# A minibinder against a Nannocystis hemerythrin-domain protein

An arginine stands at one end of the site, offering both a positive charge and a long stem to pack against. It belongs to the target, a hemerythrin HHE cation binding domain-containing protein from Nannocystis, whose helices face a minibinder of 67 residues. All structures and binding effects described here are computed predictions, not experimental findings.

Target sequence: MIESAQDPTIYQVIRDQHRAIAEQLDALSREQDVARGQQLFAEVRDALERHARAEEAVFYDIFARGDAEGKALAKDAERDHSQVRQQLAELEAMRADDAEWGAKIEALTRSVTEHVEFEEDKLFAAVEELLDDDQARTLAETFEALQSRVEPEAAA

Starting binder: MTAIELVKRIIRRFRRRLPSDPKDREEFDAKLREFLDWLRRNAGSMSFREIMEKLVEFLFEWIFRSR

Structure prediction before any mutation:
Amino acid sequence: MIESAQDPTIYQVIRDQHRAIAEQLDALSREQDVARGQQLFAEVRDALERHARAEEAVFYDIFARGDAEGKALAKDAERDHSQVRQQLAELEAMRADDAEWGAKIEALTRSVTEHVEFEEDKLFAAVEELLDDDQARTLAETFEALQSRVEPEAAA
Amino acid sequence: MTAIELVKRIIRRFRRRLPSDPKDREEFDAKLREFLDWLRRNAGSMSFREIMEKLVEFLFEWIFRSR
């Protein structure tokens, strides 16, 4: 396996997580066992929430310091996150054998896919105008730390 | 790894990548000293997430400091 000598940028980290989430949603959409479907849903819900929270804390916050166009893009992205959270809550309140489960998984997948395309096309282009690659690598490290399960110990 | 140790690690790597202008590095180090002193006084009442959000705020204040 050949690895890059440099640490990943925030764009690479986000793209990789989008790909992993898409694979989880695909596996979930094909699952027919009720218990397994509910387990896969819990896993994708947790992944989506961790991903969205880190984006809101690091990636979208960049635009708070930008112009009106950038702020509008961030507001659109946060609106997409709210829609996904609402769809996740609806699915969480039902079982995988509910007649509407499949249709709601398809709707969630569509919402996530459209959001991912918007981010990787519009938002990445806008952020790349604001940051150099080394700054993007630092933010990748911060993004991943926000998703870490390492809890703060008592401050020294 | 403590949150403060992680903050210091991320900042150390960021500092290593700064342009080599001595004036910029001196200014960064002064701001960093103030930030770390503030964190030491306040981190005991903060969650991990709150500490990392303050790190993001510090980095962005530096990155976007230009006029």

The binder's first helix lies against target T138, E141 and A145, while its third runs from target L146 to the arginine, R65. Each round modifies the best design so far, called the working design.

## Round 1: E57W

Binder E57, on the third helix, only grazes target R65. Tryptophan here leaves the predicted stability of the complex about unchanged. W57 is just as peripheral, and contacts gained elsewhere, including a salt bridge from binder E61 to target R65, bring no net benefit. The substitution is not kept.

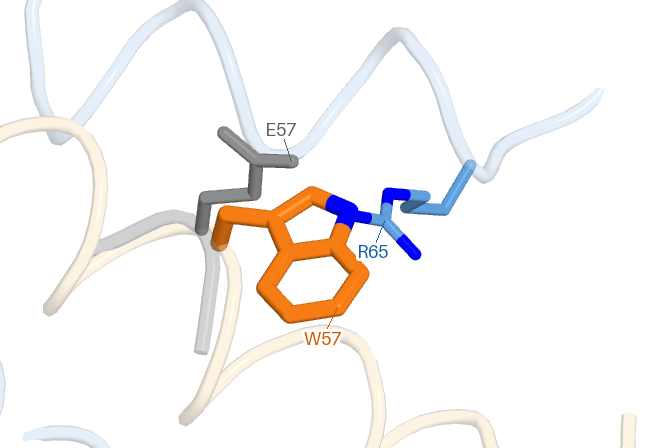
E57W beside target R65, with the old side chain in gray, the new one in orange and target residues in blue. These views use one predicted model apiece and draw its polar contacts as dashes; the text follows the consensus of the predictions, so the two can differ.

## Round 2: I63N

Binder I63 rests on target L131 and Q135. The I63N variant is predicted to be a far worse binder than the working design and is dropped. It cannot be placed reliably on the target, perhaps because a polar amide is a poor replacement for hydrocarbon beside a leucine.

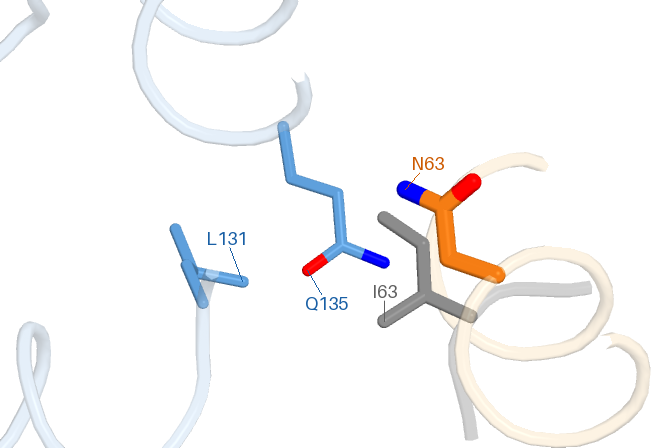
I63N with target L131 and Q135.

## Round 3: F60N

Binder F60 sits among target D61, I62, R65 and L139. With asparagine there, the binder is expected to engage the target much less readily, so F60 stays. No dependable pose emerges. The small amide probably sheds water here without finding hydrogen bonds in return.

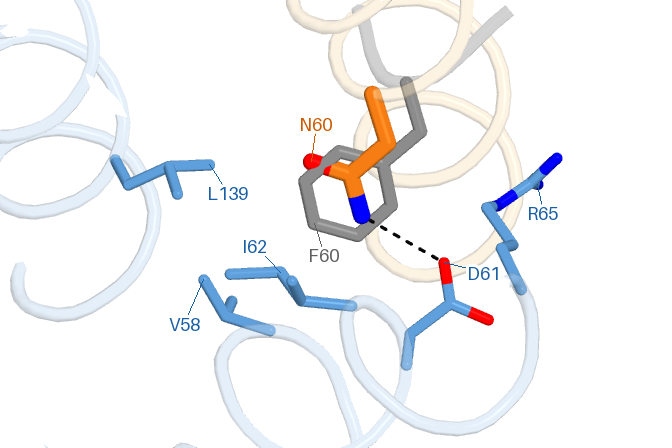
F60N among target V58, D61, I62, R65 and L139.

## Round 4: E61D

Binder E61 makes only glancing contact with target R65. When it is shortened to aspartate, predicted binding gets better, and E61D enters the working design. Binder D61 forms a salt bridge with the arginine, plausibly because the shorter chain presents the same charge with less flexibility to lose.

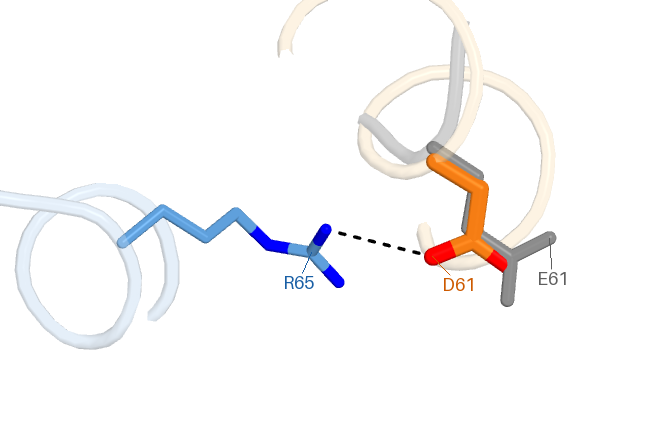
E61D beside target R65.

## Round 5: F60L

Binder F60 packs against target D61, I62, R65 and L139, and its backbone hydrogen-bonds to that arginine. For modelled binding, F60L is highly beneficial, and it is carried forward. Leucine keeps the same packing partners, while binder I10 and L55 gain contact with target T142, and binder V56 with target V58. The smaller hydrophobe may let both helices settle closer.

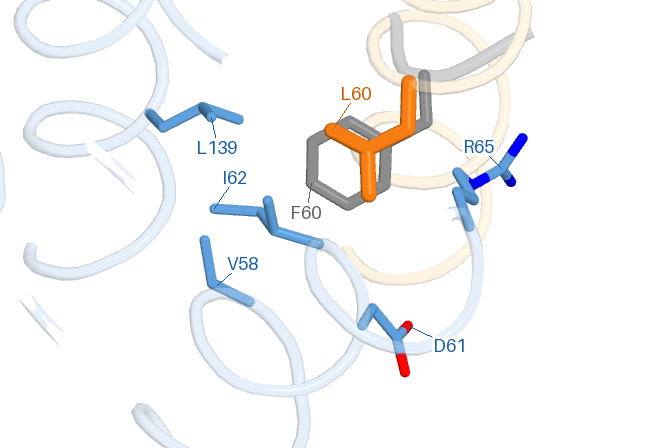
F60L among target V58, D61, I62, R65 and L139.

## Round 6: M52Y

Binder M52 lies on target T142 and L146. Incorporating M52Y reduces predicted affinity, so methionine stays. The tyrosine meets target A145 and L146, while binder F48 loses target A145 and binder R49 loses its hydrogen bond to the backbone of target R53. The rigid ring seems to crowd this end of the helix.

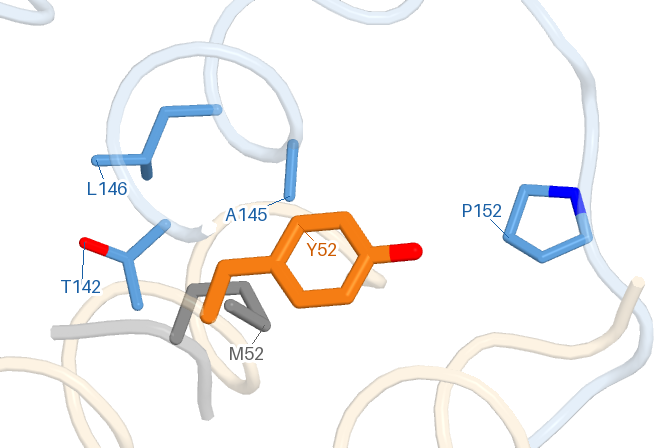
M52Y with target T142, A145, L146 and P152.

## Round 7: I10K

Binder I10, on the first helix, covers target E141 and T142. Lysine here greatly destabilizes the modelled complex and is rejected. K10 touches target E141 without forming a salt bridge and gives up T142, and binder M52 and L59 also lose packing. The position appears to need nonpolar bulk, despite the nearby acid.

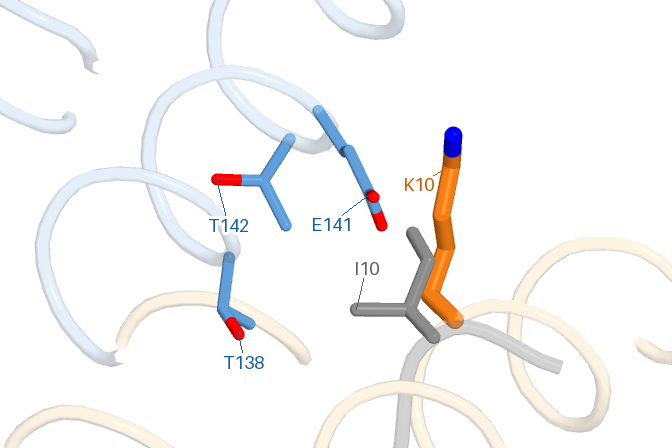
I10K with target T138, E141 and T142.

## Round 8: L60Q

Binder L60 nestles among target D61, I62, R65 and L139. The glutamine variant is computed to be a far worse binder than the working design and is discarded. Like the asparagine variant, it has no reliable pose. Glutamine is close to leucine in size, which points to polarity as the problem.

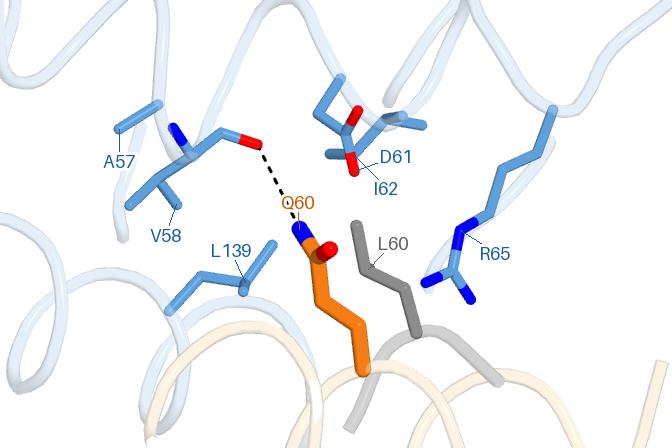
L60Q among target A57, V58, D61, I62, R65 and L139.

## Round 9: R13Q+F14V+L59I+F64Y

Binder R13 forms salt bridges with target D7 and E141, and binder F14 lies on target Q135 and T138. Binder L59 also meets T138, while binder F64 covers target I62, R65, L130 and L131. Thus substituted, the binder is predicted to bind much less readily, and the set is dropped.

Q13 loses the salt bridges, V14 keeps only target T138, and I59 scarcely reaches the target. Y64 retains target R65 and hydrogen-bonds to the backbone of I62, but leaves the leucines. Any of these losses could contribute.

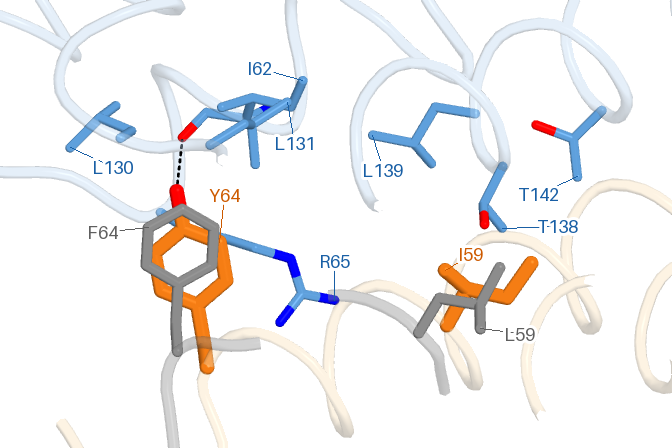
F64Y and L59I with target I62, R65, L130, L131 and T138.

## Round 10: F48I+E57L+L59K+F64Y

Binder F48 rests on target A145 and R149, and binder E57 skims target R65. Binder L59 meets target T138, and binder F64 the patch around target I62 and L130. As far as predicted binding goes, the combination is severely detrimental, and it is not kept. Its pose is too uncertain to interpret. A buried charge at position 59 is one plausible cause, but it is not tested alone.

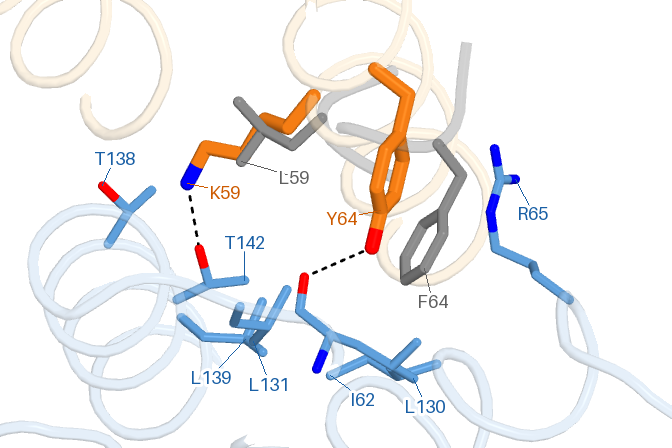
F64Y and L59K with target I62, R65, L130, L131 and T138.

## Round 11: R67Q

Binder R67, at the chain's end, brushes target L130. Introducing glutamine hardly alters predicted affinity, and the working design stands. Q67 brushes target R65 instead, suggesting that neither side chain contributes much.

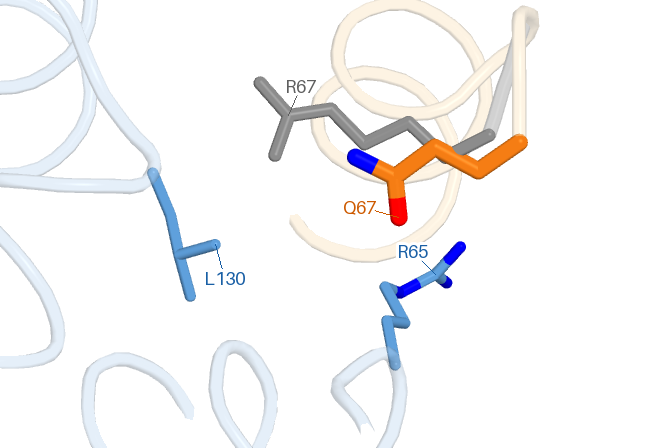
R67Q near target R65 and L130.

## Round 12: M1S+L6K+E53D+R67V

The backbone of binder M1 hydrogen-bonds to target R149, while binder L6, E53 and R67 lightly touch target A145, A57 and L130, respectively. Together the substitutions strongly destabilize the predicted complex and are rejected. The new residues make only marginal contacts, and the bond to R149 disappears. Binder R49 also loses its bond to target R53, and binder M52 its packing on target T142. The contacts do not reveal which substitution is responsible.

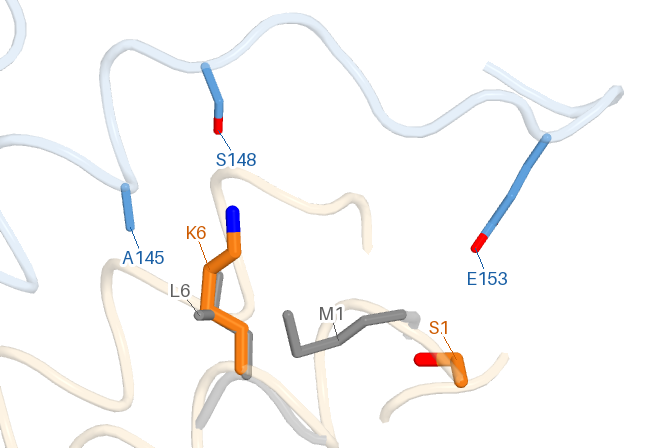
M1S and L6K near target A145, S148 and E153, with the old binder laid onto the new pose.

## Round 13: R17K

Binder R17 forms salt bridges with target D7 and E141, hydrogen-bonds to T138 and leans on D134 and R137. The R17K variant is predicted to be about as good a binder as the working design, which keeps arginine. K17 retains only the packing on target D134. The contacts do not explain this tolerance, although exposed polar interactions often yield little net energy.

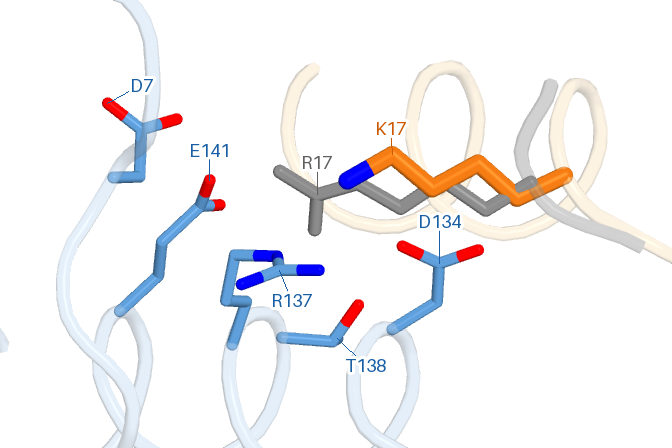
R17K with target D7, D134, R137, T138 and E141.

## Round 14: L59Y

Binder L59 sits against target T138. With tyrosine in its place, the binder is expected to bind far less readily, so leucine stays. Y59 reaches target L139 as well as T138, but binder F64 loses target I62. The larger ring may wedge the end of the helix away.

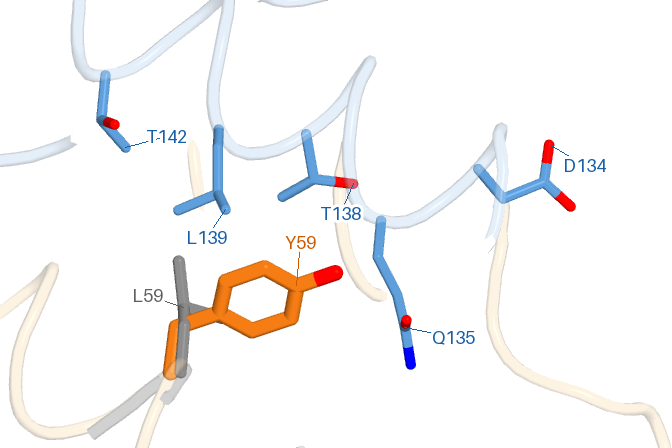
L59Y with target D134, Q135, T138, L139 and T142.

## Round 15: D61Y

Binder D61 holds the salt bridge to target R65. With D61Y, computed binding gets much worse, and aspartate is retained. Tyrosine only skims the arginine, and binder I10 and L55 lose their packing on target T142. The charge pair probably helps seat the wider interface.

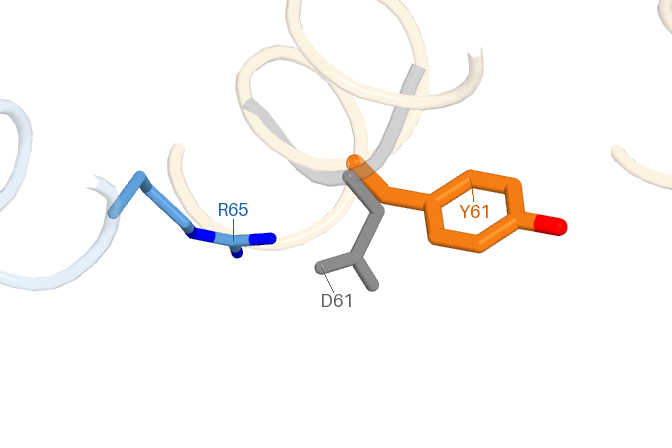
D61Y beside target R65.

## Round 16: D24S+A30R+F48Y+M52I

Binder D24 and A30, on the second helix, have no lasting target contact. Binder F48 lies on target A145 and R149, and binder M52 on target T142 and L146. For predicted binding the set is beneficial, and all of it joins the working design.

Y48 packs against target A145 and hydrogen-bonds to its backbone, I52 covers target A145 and L146, and S24 and R30 remain off the interface. The new hydrogen bond may help, as may a hydrophobe more compact than tyrosine at position 52, but no substitution can be credited alone.

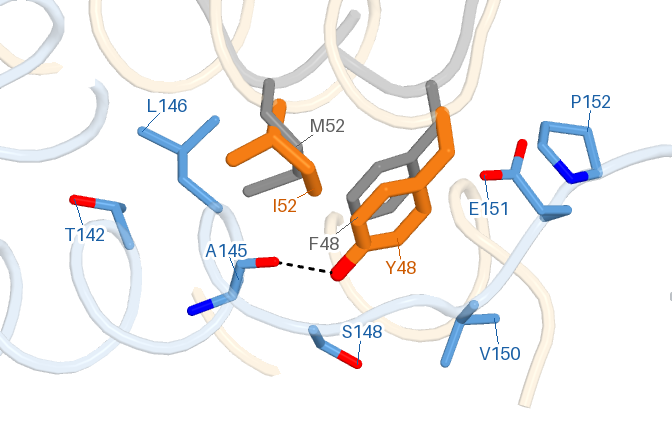
F48Y and M52I with target T142, A145, L146 and neighboring residues.

## Round 17: I10N+S47F+V56Y+E57R

Binder I10 covers target E141 and T142, and binder V56 meets target V58 and T142. Binder S47, in a loop, has no regular partner, and binder E57 grazes target R65. Incorporating the set sharply reduces predicted affinity, and it is discarded.

Polar contacts multiply: N10 hydrogen-bonds to target E141 and T142, Y56 bonds to the backbone of target V58, and R57 pairs with target D61. However, R57 also nears the like charge of target R65, and binder Y48 loses its hold on target A145. The new bonds probably fail to repay the combined cost of repulsion, crowding and displaced water.

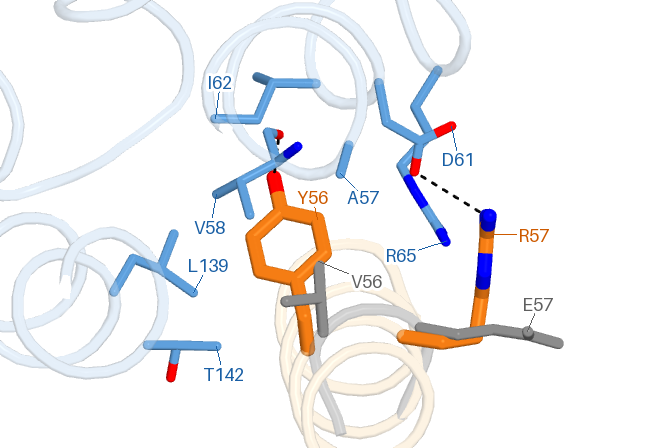
V56Y and E57R with target V58, D61, R65, L139 and T142.

## Round 18: L6V

Binder L6 is in faint contact with target A145. Valine leaves the modelled complex about as stable as before and is not adopted. Its contact is equally faint, which suggests a position at the rim of the interface.

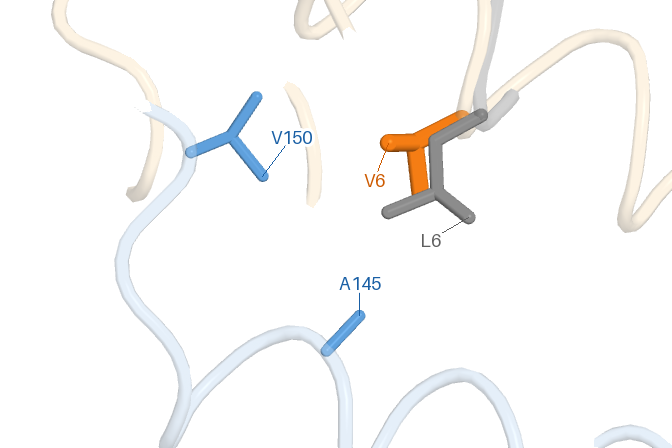
L6V near target A145 and V150.

## The resulting design

The best design carries D24S+A30R+F48Y+M52I+F60L+E61D. It is predicted to bind far better than the starting binder, and its interface is modelled with confidence.

Final binder: MTAIELVKRIIRRFRRRLPSDPKSREEFDRKLREFLDWLRRNAGSMSYREIIEKLVEFLLDWIFRSR

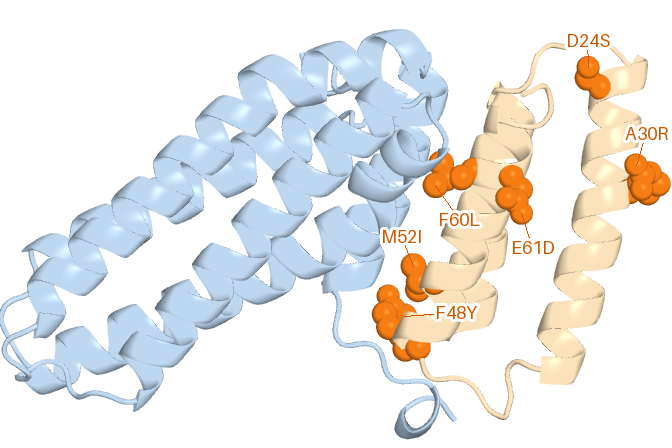
The whole final complex, with the target in pale blue, the binder in pale orange and side chains that differ from the start as orange spheres.

## What this target wants from a binder

The predictions favor a third helix with a closely fitted hydrophobic face. At binder position 60, against target I62 and L139, leucine does much better than phenylalanine, and amides do much worse. Beside it, aspartate at binder position 61 is the preferred partner for target R65. Leucine at 59 and isoleucine at 63 are favored, as is isoleucine at 10, which sets the first helix against target E141 and T142.

Binder Y48 and I52, by target A145, are supported only as part of a group. The case for keeping binder R13, paired with target D7 and E141, and the nonpolar F14, V56 and F64 likewise rests on combined substitutions. Binder positions 6, 17, 57 and 67 tolerate the single changes tried.

The predictions disfavor polar or charged side chains at binder positions 10, 60 and 63, tyrosine at 52 or 59, and loss of the acid at 61. They also argue against adding hydrogen bonds at the expense of existing packing.